A binder for this site on the peptidase M41 domain-containing protein of the Rhizobium/Agrobacterium group faced a chemically mixed surface. Strand backbone, aromatic rings, histidines and charged loops lay close together, and any polar group the binder covered would need a partner to replace the water it lost.

Target sequence: MRKCPKFYREVMSYGGGTPYKMRELRELAAYHEAGHAVAAWTQKLTIYSVSIEGNQQDAGYMIHEDSLRPSDLLFSPQSGRTRLGAERNIRVALAGEIAQKLFDPSSVEDRHGANDRLAVDTLLSALHGAMHRSLIDAHFRLLEIETKLIVSKYWSVIVAVASELLRQERLTGVRLSRVIKEATSHWRLSRDG

Starting minibinder, 63 residues: MTFAELKQAVKDAVNEATGLDVNPGVSFFQAAPLTPEQESAQNQQILRQHKETLKIDAREDAQ

Folding the sequences together gives this model.
Amino acid sequence: MRKCPKFYREVMSYGGGTPYKMRELRELAAYHEAGHAVAAWTQKLTIYSVSIEGNQQDAGYMIHEDSLRPSDLLFSPQSGRTRLGAERNIRVALAGEIAQKLFDPSSVEDRHGANDRLAVDTLLSALHGAMHRSLIDAHFRLLEIETKLIVSKYWSVIVAVASELLRQERLTGVRLSRVIKEATSHWRLSRDG
Amino acid sequence: MTFAELKQAVKDAVNEATGLDVNPGVSFFQAAPLTPEQESAQNQQILRQHKETLKIDAREDAQ
């Protein structure tokens, strides 16, 4: 059963102030953006800023180096460099929702990662041609699996970044790098294998 | 302010702060749909926060 409306209603709270302890949107945003940030770090992309600072819509964002220049997709869509760069961007884009789902699988709503998923489909369509849906779907599944492995492998680093985002709400690129470096030093000492 | 204008302004701010010619990307978490007016306001707030963040990093680098 992909969808179970009656079960879903029984699990989800009903009307105002829920007794089932729904995760705050701030926590969801923190893990979502931490997923993006740690993925960008694994992809060797500079991170400039990350924020979950509240506004009317409880939005979060992460600003990072793009591995592609605008002209790459237009003039060199078939080059290996363009494909590798697109794949780096896709792993970053996928990591937000993947980290959020690992944190709280019931919390994910379509709108949370809609912009990220659109960016992914745009990149895959540019690489393969929009009509080649089987190839696009297969490449997506490979990248999704790879990104799930990245998020799982660096989960303790993602938790550290999310915790710091909850405390500070905004992190500069320098402070984010420090959080990641401290967490990865601790992660490496504790890793089995 | 559209998303395209935000991306250009973000690029300009990074390039001014670093002296580099980089092409930044923006990733989002969006809890609710926005009207065009709300989107513009959100994008302007993102740009203001980003510029402040770059200034903080510049001060810390100057030690």
């Amino acid at each position: 059963m992909r969808k179970c409306p009656k079960f879903y209603r029984e699990v989800m709270s009903y009307g105002g102030g829920t007794p089932y302890k729904m995760r705050e949107l701030r926590e969801l945003a923190a893990y979502h953006e931490a997923g993006h940030a740690v993925a960008a770090w694994t992809q060797k992309l500079t991170i400039y800023s990350v924020s979950i600072e509240g506004n009317q819509q409880d939005a979060g964002y992460m600003i990072h180096e793009d591995s592609l220049r605008p002209s790459d997709l237009l003039f060199s869509p078939q080059s290996g460099r363009t494909r590798l760069g697109a794949e780096r961007n896709i792993r970053v884009a996928l990591a937000g929702e993947i980290a959020q789902k690992l944190f709280d699988p019931s919390s994910v709503e379509d709108r949370h990662g809609a912009n990220d998923r659109l960016a992914v489909d745009t990149l895959l369509s540019a690489l393969h041609g929009a009509m080649h849906r089987s190839l696009i779907d297969a490449h997506f599944r490979l990248l999704e699996i790879e990104t799930k492995l990245i998020v799982s492998k660096y989960w303790s680093v993602i938790v550290a970044v999310a915790s710091e985002l909850l405390r500070q709400e905004r992190l500069t690129g320098v402070r984010l790098s420090r959080v990641i470096k401290e967490a990865t030093s601790h992660w490496r000492l504790s890793r089995d294998g | 302010m559209t998303f395209a204008e935000l991306k250009q302004a973000v690029k300009d701010a990074v390039n001014e702060a670093t002296g580099l010619d980089v092409n930044p990307g923006v990733s989002f978490f969006q809890a609710a749909p926005l009207t065009p007016e709300q989107e513009s306001a959100q994008n302007q707030q993102i740009l203001r926060q980003h510029k402040e963040t770059l200034k903080i990093d510049a001060r810390e680098d100057a030690q």

All structures and outcomes described here were computed, and none came from an assay. In the starting model, the binder's strand paired with the target strand running from Gly60 to His64, while its second helix reached across target Tyr61, Ser49, Arg170 and Thr172. Each design was made from, and compared with, the parent sequence, meaning the best one up to that point.

The first design carried V26T in the binder's strand and ranked far worse. Val26 had rested against target Ile63, and with threonine the model could not place the binder reliably. The two side chains are nearly the same size, so the likely cost was putting a hydroxyl into a nonpolar contact.

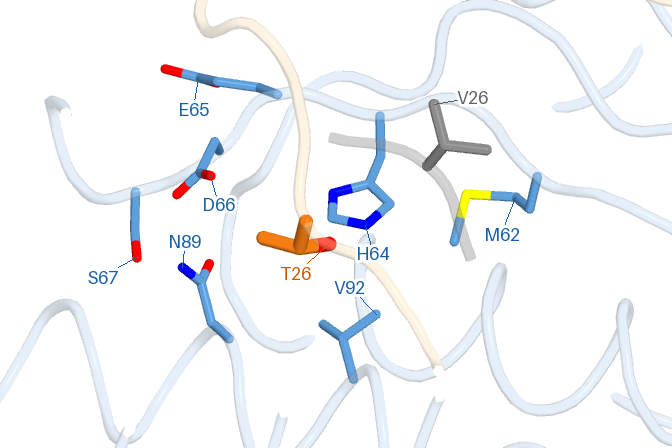
V26T laid onto the parent's pose, with the old side chain gray, the new one orange and target residues, including Met62, His64 and Glu65, blue. Each close-up shows one of several predicted models, with close polar atoms joined by dashes; the text follows the consensus of the predictions, so the two can differ.

Pairing A31S in the loop after the strand with D57S in the second helix was predicted to be harmless but no help, and neither swap was kept. Ser31 added a hydrogen bond to the backbone of target Asp58. Ser57 only grazed target Thr172, giving up the aspartate's hydrogen bonds to that residue and to the backbone of Gly173 and Val174. The effects may have cancelled, or both may have been small.

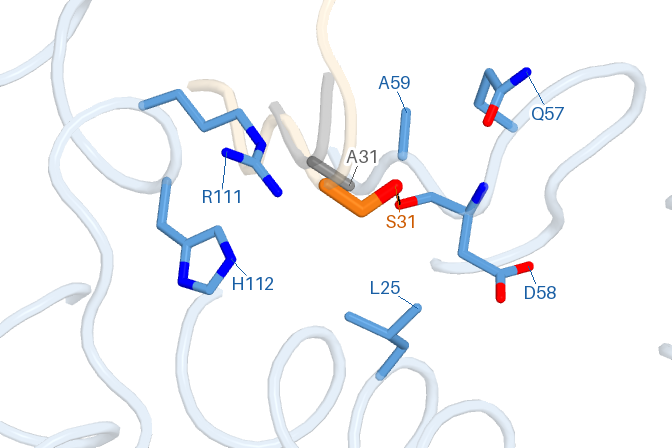
A31S with target Gln57, Asp58, Ala59 and Arg111.

The adjacent strand swaps F29M and Q30F made the design less likely to bind, by the model. Phe29 had nestled among target Leu28, Ala29, His32, Gly60 and His112, and Gln30 had shared a backbone hydrogen bond with that last histidine. No dependable pose emerged for the variant. Losing the ring at position 29 was a plausible cause, though the two swaps could not be separated.

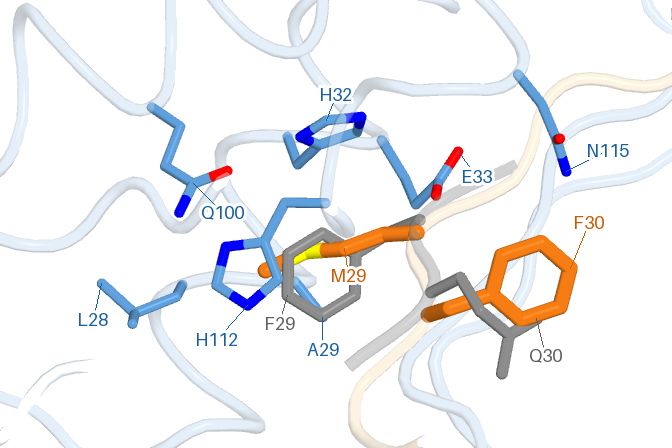
F29M and Q30F among target Leu28, Ala29, His32, His112 and Asn115.

F29N, made alone, was expected to reduce affinity sharply. The binder's placement again became uncertain, so no new contacts could be read. A small polar amide presumably could not fill the pocket that had held the phenyl ring.

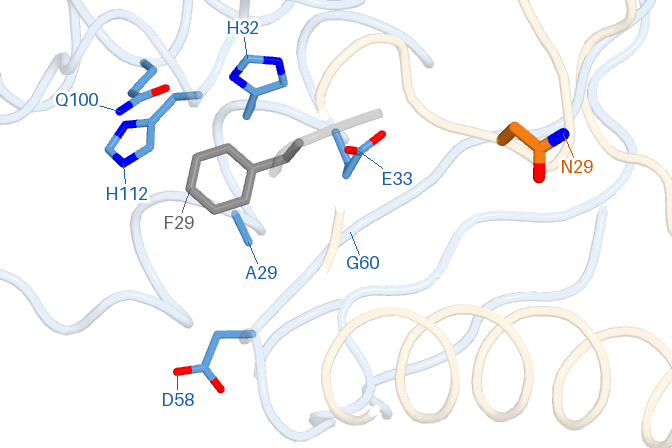
F29N laid onto the parent's pose, near target Ala29, His32, Glu33 and His112.

G25R, also in the strand, was predicted to be helpful, and this design became the parent sequence. Glycine had offered only a backbone hydrogen bond to target His64. Arginine kept that bond, lay against target His64, Asp66 and Asn89, and formed a salt bridge with Asp66. The gain probably came from adding packing and a complementary charge where there had been no side chain.

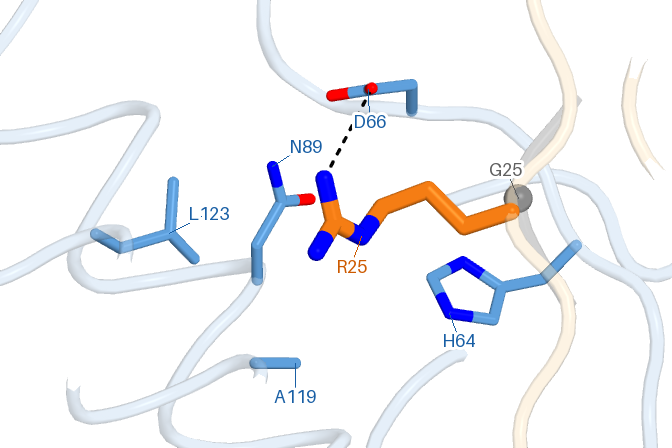
G25R beside target His64, Asp66 and Asn89.

A design combining F28I in the strand with Q45R in the second helix ranked far better, and both swaps were carried forward. Phe28 had touched target Asn115 and bonded through its backbone to His32 and Asp116, whereas the backbone of Ile28 bonded to Asn115. Arg45 traded the glutamine's hydrogen bond with target Asn55 for one to the Glu53 backbone and a salt bridge with Asp58. Binder Ser27 also gained hydrogen bonds to target His36 and Asp116, although backbone bonds to target Asp66 and Glu33 were lost. Isoleucine's preference for strands or the new charge could have contributed, and this comparison could not distinguish them.

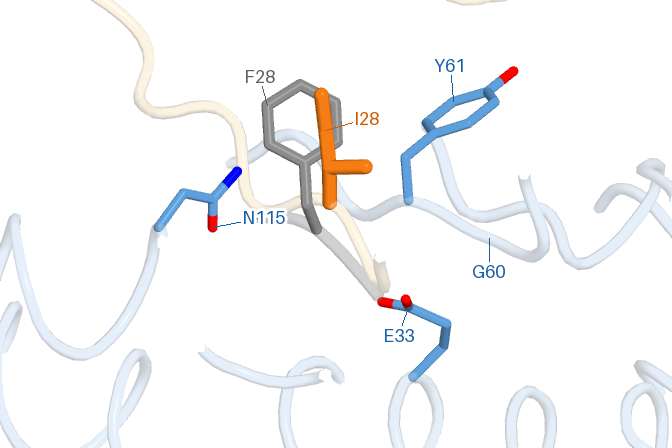
F28I with target Glu33, Gly60, Tyr61 and Asn115.

Q38E in the second helix left the ranking about where it was and was not adopted. Glutamate turned a faint contact with target Gln57 into a hydrogen bond, while binder Gln49 lost its bond to target Ser51. The exchange apparently brought little net benefit.

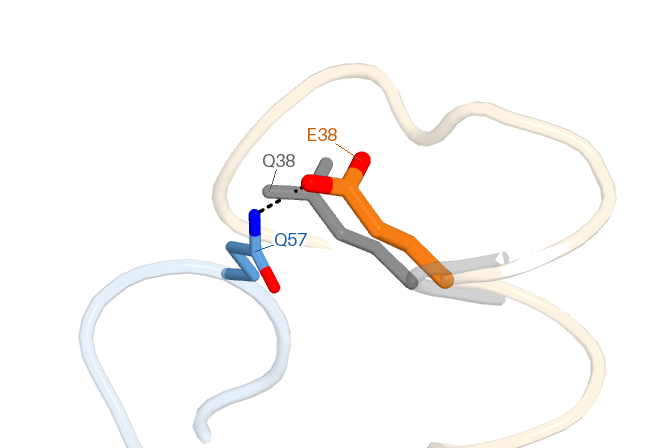
Q38E next to target Gln57.

The loop swap P33E was predicted to be neutral, so the parent sequence stood. Proline had leaned on target Arg111, which glutamate scarcely reached. The opposite charges formed no salt bridge, and the proline's contact seemed dispensable.

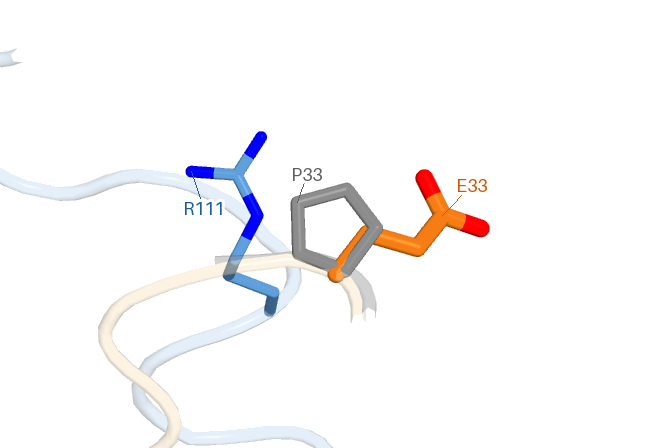
P33E next to target Arg111.

With R45N, the design was about as likely to bind as its parent, by the model. Asparagine gave up the links to target Glu53 and Asp58 and hydrogen-bonded to Asn55, as the original glutamine had. Arg45 stayed in the parent sequence, but its salt bridge looked unnecessary. This pointed toward F28I as the source of the earlier gain, although that swap was never tried alone.

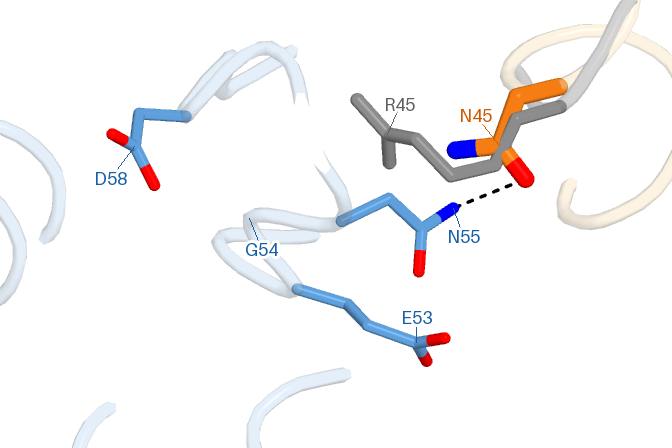
R45N with target Glu53, Gly54, Asn55 and Asp58.

V26A was predicted to be very harmful. Where valine had sat firmly against target Ile63, alanine only brushed Met62 and Ile63, and hydrogen bonds from binder Ser27 to target His36 and binder Arg45 to target Glu53 disappeared. Taken with the threonine result, this suggested that position 26 needed both bulk and a nonpolar surface.

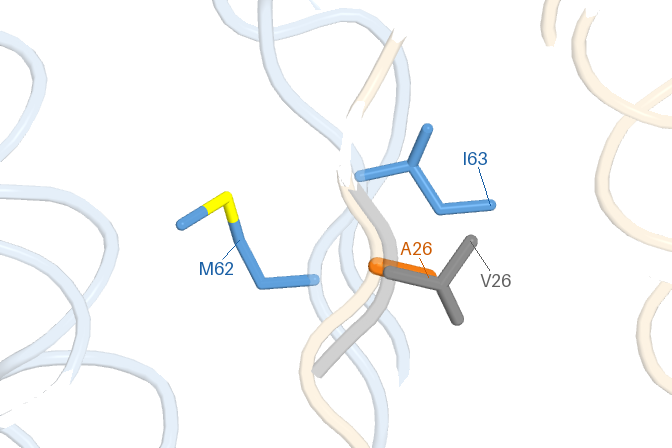
V26A beside target Met62 and Ile63.

F29K together with L54V in the second helix ranked far worse. In the parent sequence, Phe29 was surrounded by target residues including Leu25, Leu28, His32, Ala59 and His112, while binder Leu54 hardly met target Tyr48. The variant had no trustworthy pose. Burying a charge in the phenylalanine's pocket was the likelier cause, in keeping with the other replacements there, but a cost from L54V could not be excluded.

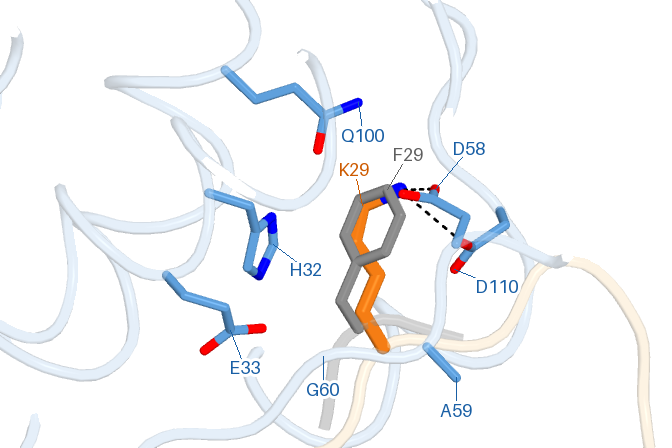
F29K among target His32, Glu33, Ala59, Gly60 and Gln100.

A32K in the loop made no appreciable difference to predicted affinity and was dropped. Alanine had lain against target Gln57 and shared a backbone hydrogen bond with it, whereas lysine made only glancing contact with target Gln56, Gln57 and Arg111. The lost contacts did not explain the unchanged ranking, unless this stretch of loop contributed little.

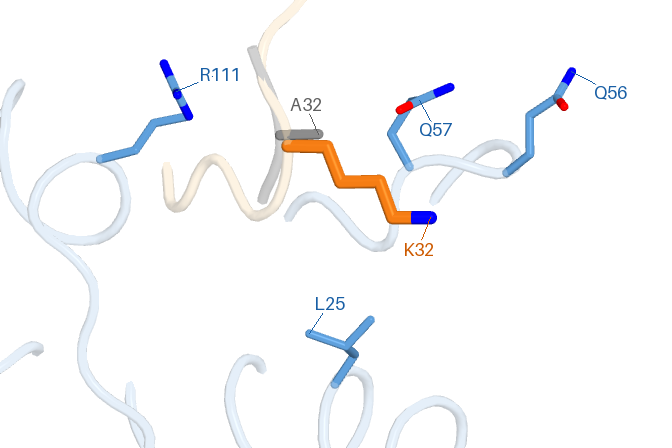
A32K near target Leu25, Gln56, Gln57 and Arg111.

P24V, at the start of the strand, was expected to enhance affinity and entered the parent sequence. Valine sat on target Tyr48, as proline had. Next door, binder Asn23 recovered its backbone hydrogen bond with target Asp66, and farther away binder Phe3 came into contact with target Asn115, while contacts with target Leu28 and Ser51 were lost. Valine may have allowed a more regular strand than proline's ring did, while preserving the nonpolar contact.

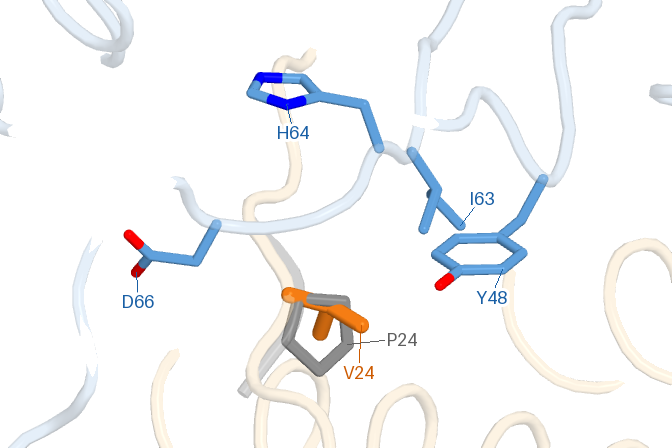
P24V with target Tyr48, Ile63, His64 and Asp66.

E60W, near the end of the second helix, ranked level with the parent sequence and was not retained. The glutamate's salt bridge with target Arg175 vanished, and tryptophan found no lasting partner. That peripheral charge pair was probably worth little.

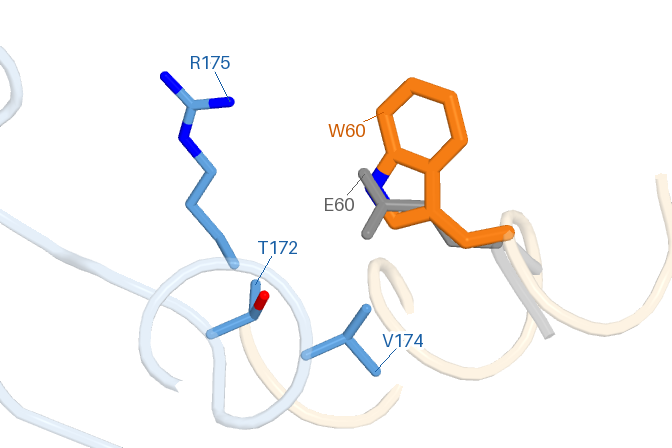
E60W near target Thr172, Val174 and Arg175.

A design with N23E just before the strand and D57Y and D61K in the second helix was more likely to bind, by the model, and became the parent sequence. Glu23 kept the backbone bond to target Asp66 and added a salt bridge with target Arg69, which binder Asp21 now also engaged. Tyr57 replaced the aspartate's hydrogen bonds with packing against target Tyr48, Thr172, Gly173 and Val174. Lys61 settled against target Val174, which Asp61 had only skimmed. Charge pairing, broader packing or both could have produced the gain, and no single swap could be credited.

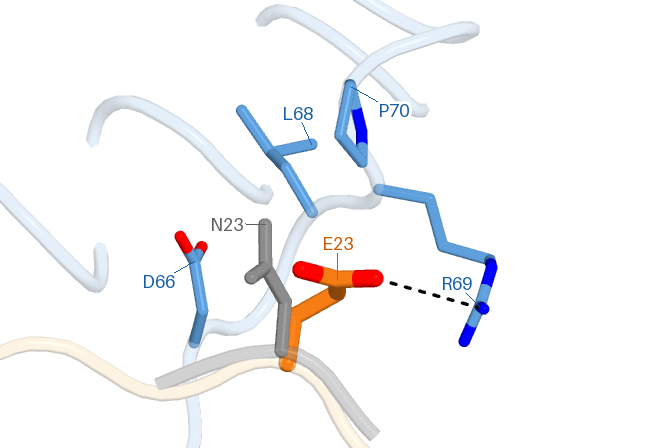
N23E beside target Asp66, Leu68, Arg69 and Pro70.

D21Q in the loop before the strand and Q49R in the second helix were together predicted to be harmless, without displacing the parent sequence. Gln21 let go of target Arg69, and binder Glu23 lost its salt bridge there too. Arg49 gained salt bridges with target Glu53 and Asp58, but it gave up the glutamine's contacts with Tyr61 and sat near the like charge of target Arg170. Gains and losses plausibly balanced.

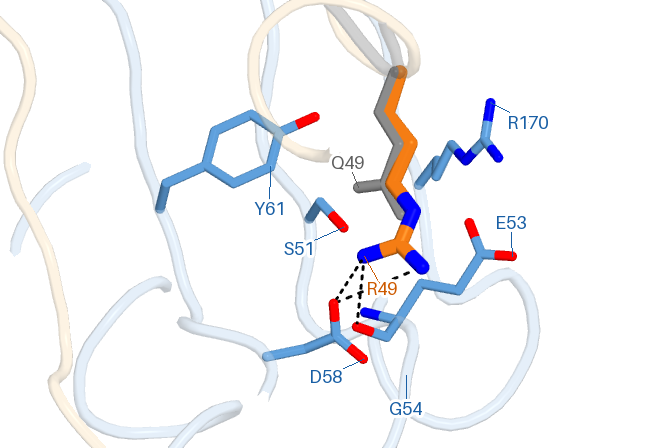
Q49R among target Glu53, Asp58, Tyr61 and Arg170.

The loop swaps D21E, E23Y and L34Y left expected affinity essentially unchanged and were set aside. Glu21 held no stable contact, and Tyr23 kept the backbone bond to target Asp66 while lying against Arg69 and Pro70. Tyr34 covered target Gln57 much as leucine had. The salt bridges to target Arg69 were gone, which again suggested that they were replaceable.

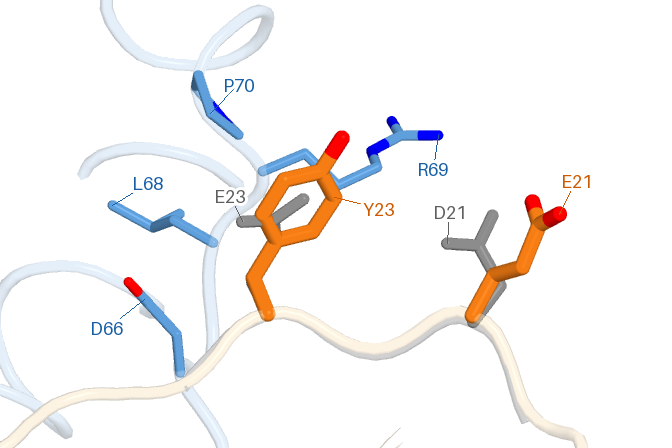
E23Y and D21E with target Asp66, Leu68, Arg69 and Pro70.

V24N in the strand with T53W in the second helix was expected to reduce affinity greatly. Asn24 made only fleeting contact with target Tyr48, where valine had been well seated. Trp53 touched target Arg170 and Thr172 instead of Ser49 and Thr172, and the salt bridges to target Arg69 were lost. A polar residue at a nonpolar contact, an oversized one under the helix, or both could have been responsible.

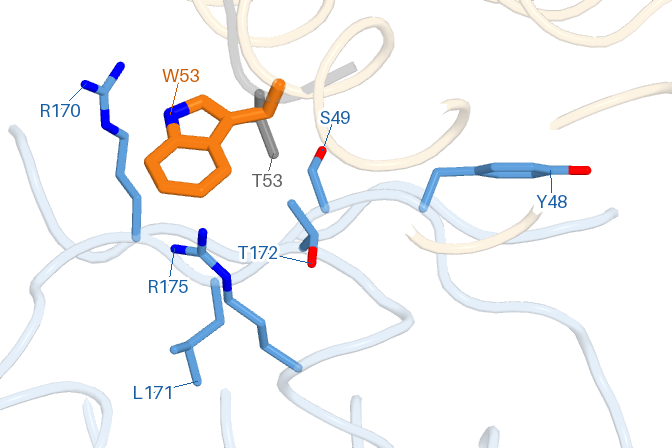
T53W among target Tyr48, Ser49, Arg170 and Thr172.

The best design overall carried N23E, P24V, G25R, F28I, Q45R, D57Y and D61K. It ranked far better than the start, and its interface was predicted with confidence.

Final sequence: MTFAELKQAVKDAVNEATGLDVEVRVSIFQAAPLTPEQESAQNQRILRQHKETLKIYAREKAQ

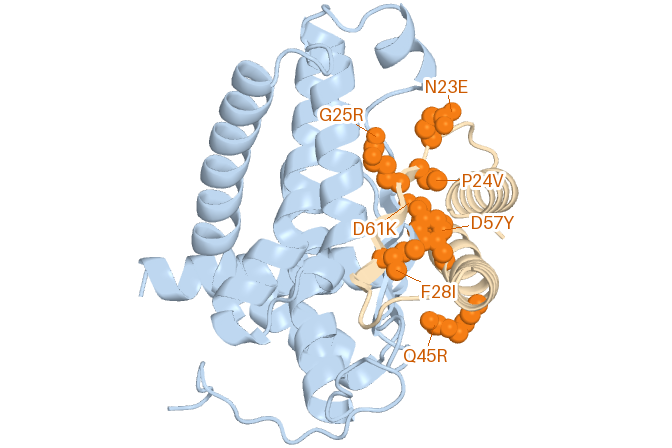
The whole final complex, with the target pale blue, the binder pale orange and side chains that differ from the start as orange spheres.

The predictions favored a binder anchored by its strand, with the backbone paired along target Ala59 to His64. They preferred phenylalanine at binder position 29, in the pocket by target His32 and His112, and valine at 26 against target Ile63. Valine at 24 on target Tyr48 and arginine at 25 beside target Asp66 each improved the ranking alone. Isoleucine at 28 and tyrosine at 57 were reasonable to keep, though their support came only from combined swaps.

The changes to avoid were smaller or polar residues at binder position 26, loss of the aromatic ring at 29, and asparagine at 24 combined with tryptophan at 53. Binder loop positions 31 to 34 and helix positions 38, 45 and 60 tolerated the swaps tried, and salt bridges away from the strand could often be traded with little predicted effect. The models therefore favored securing the strand's backbone pairing and snug nonpolar packing before tuning the charges around it.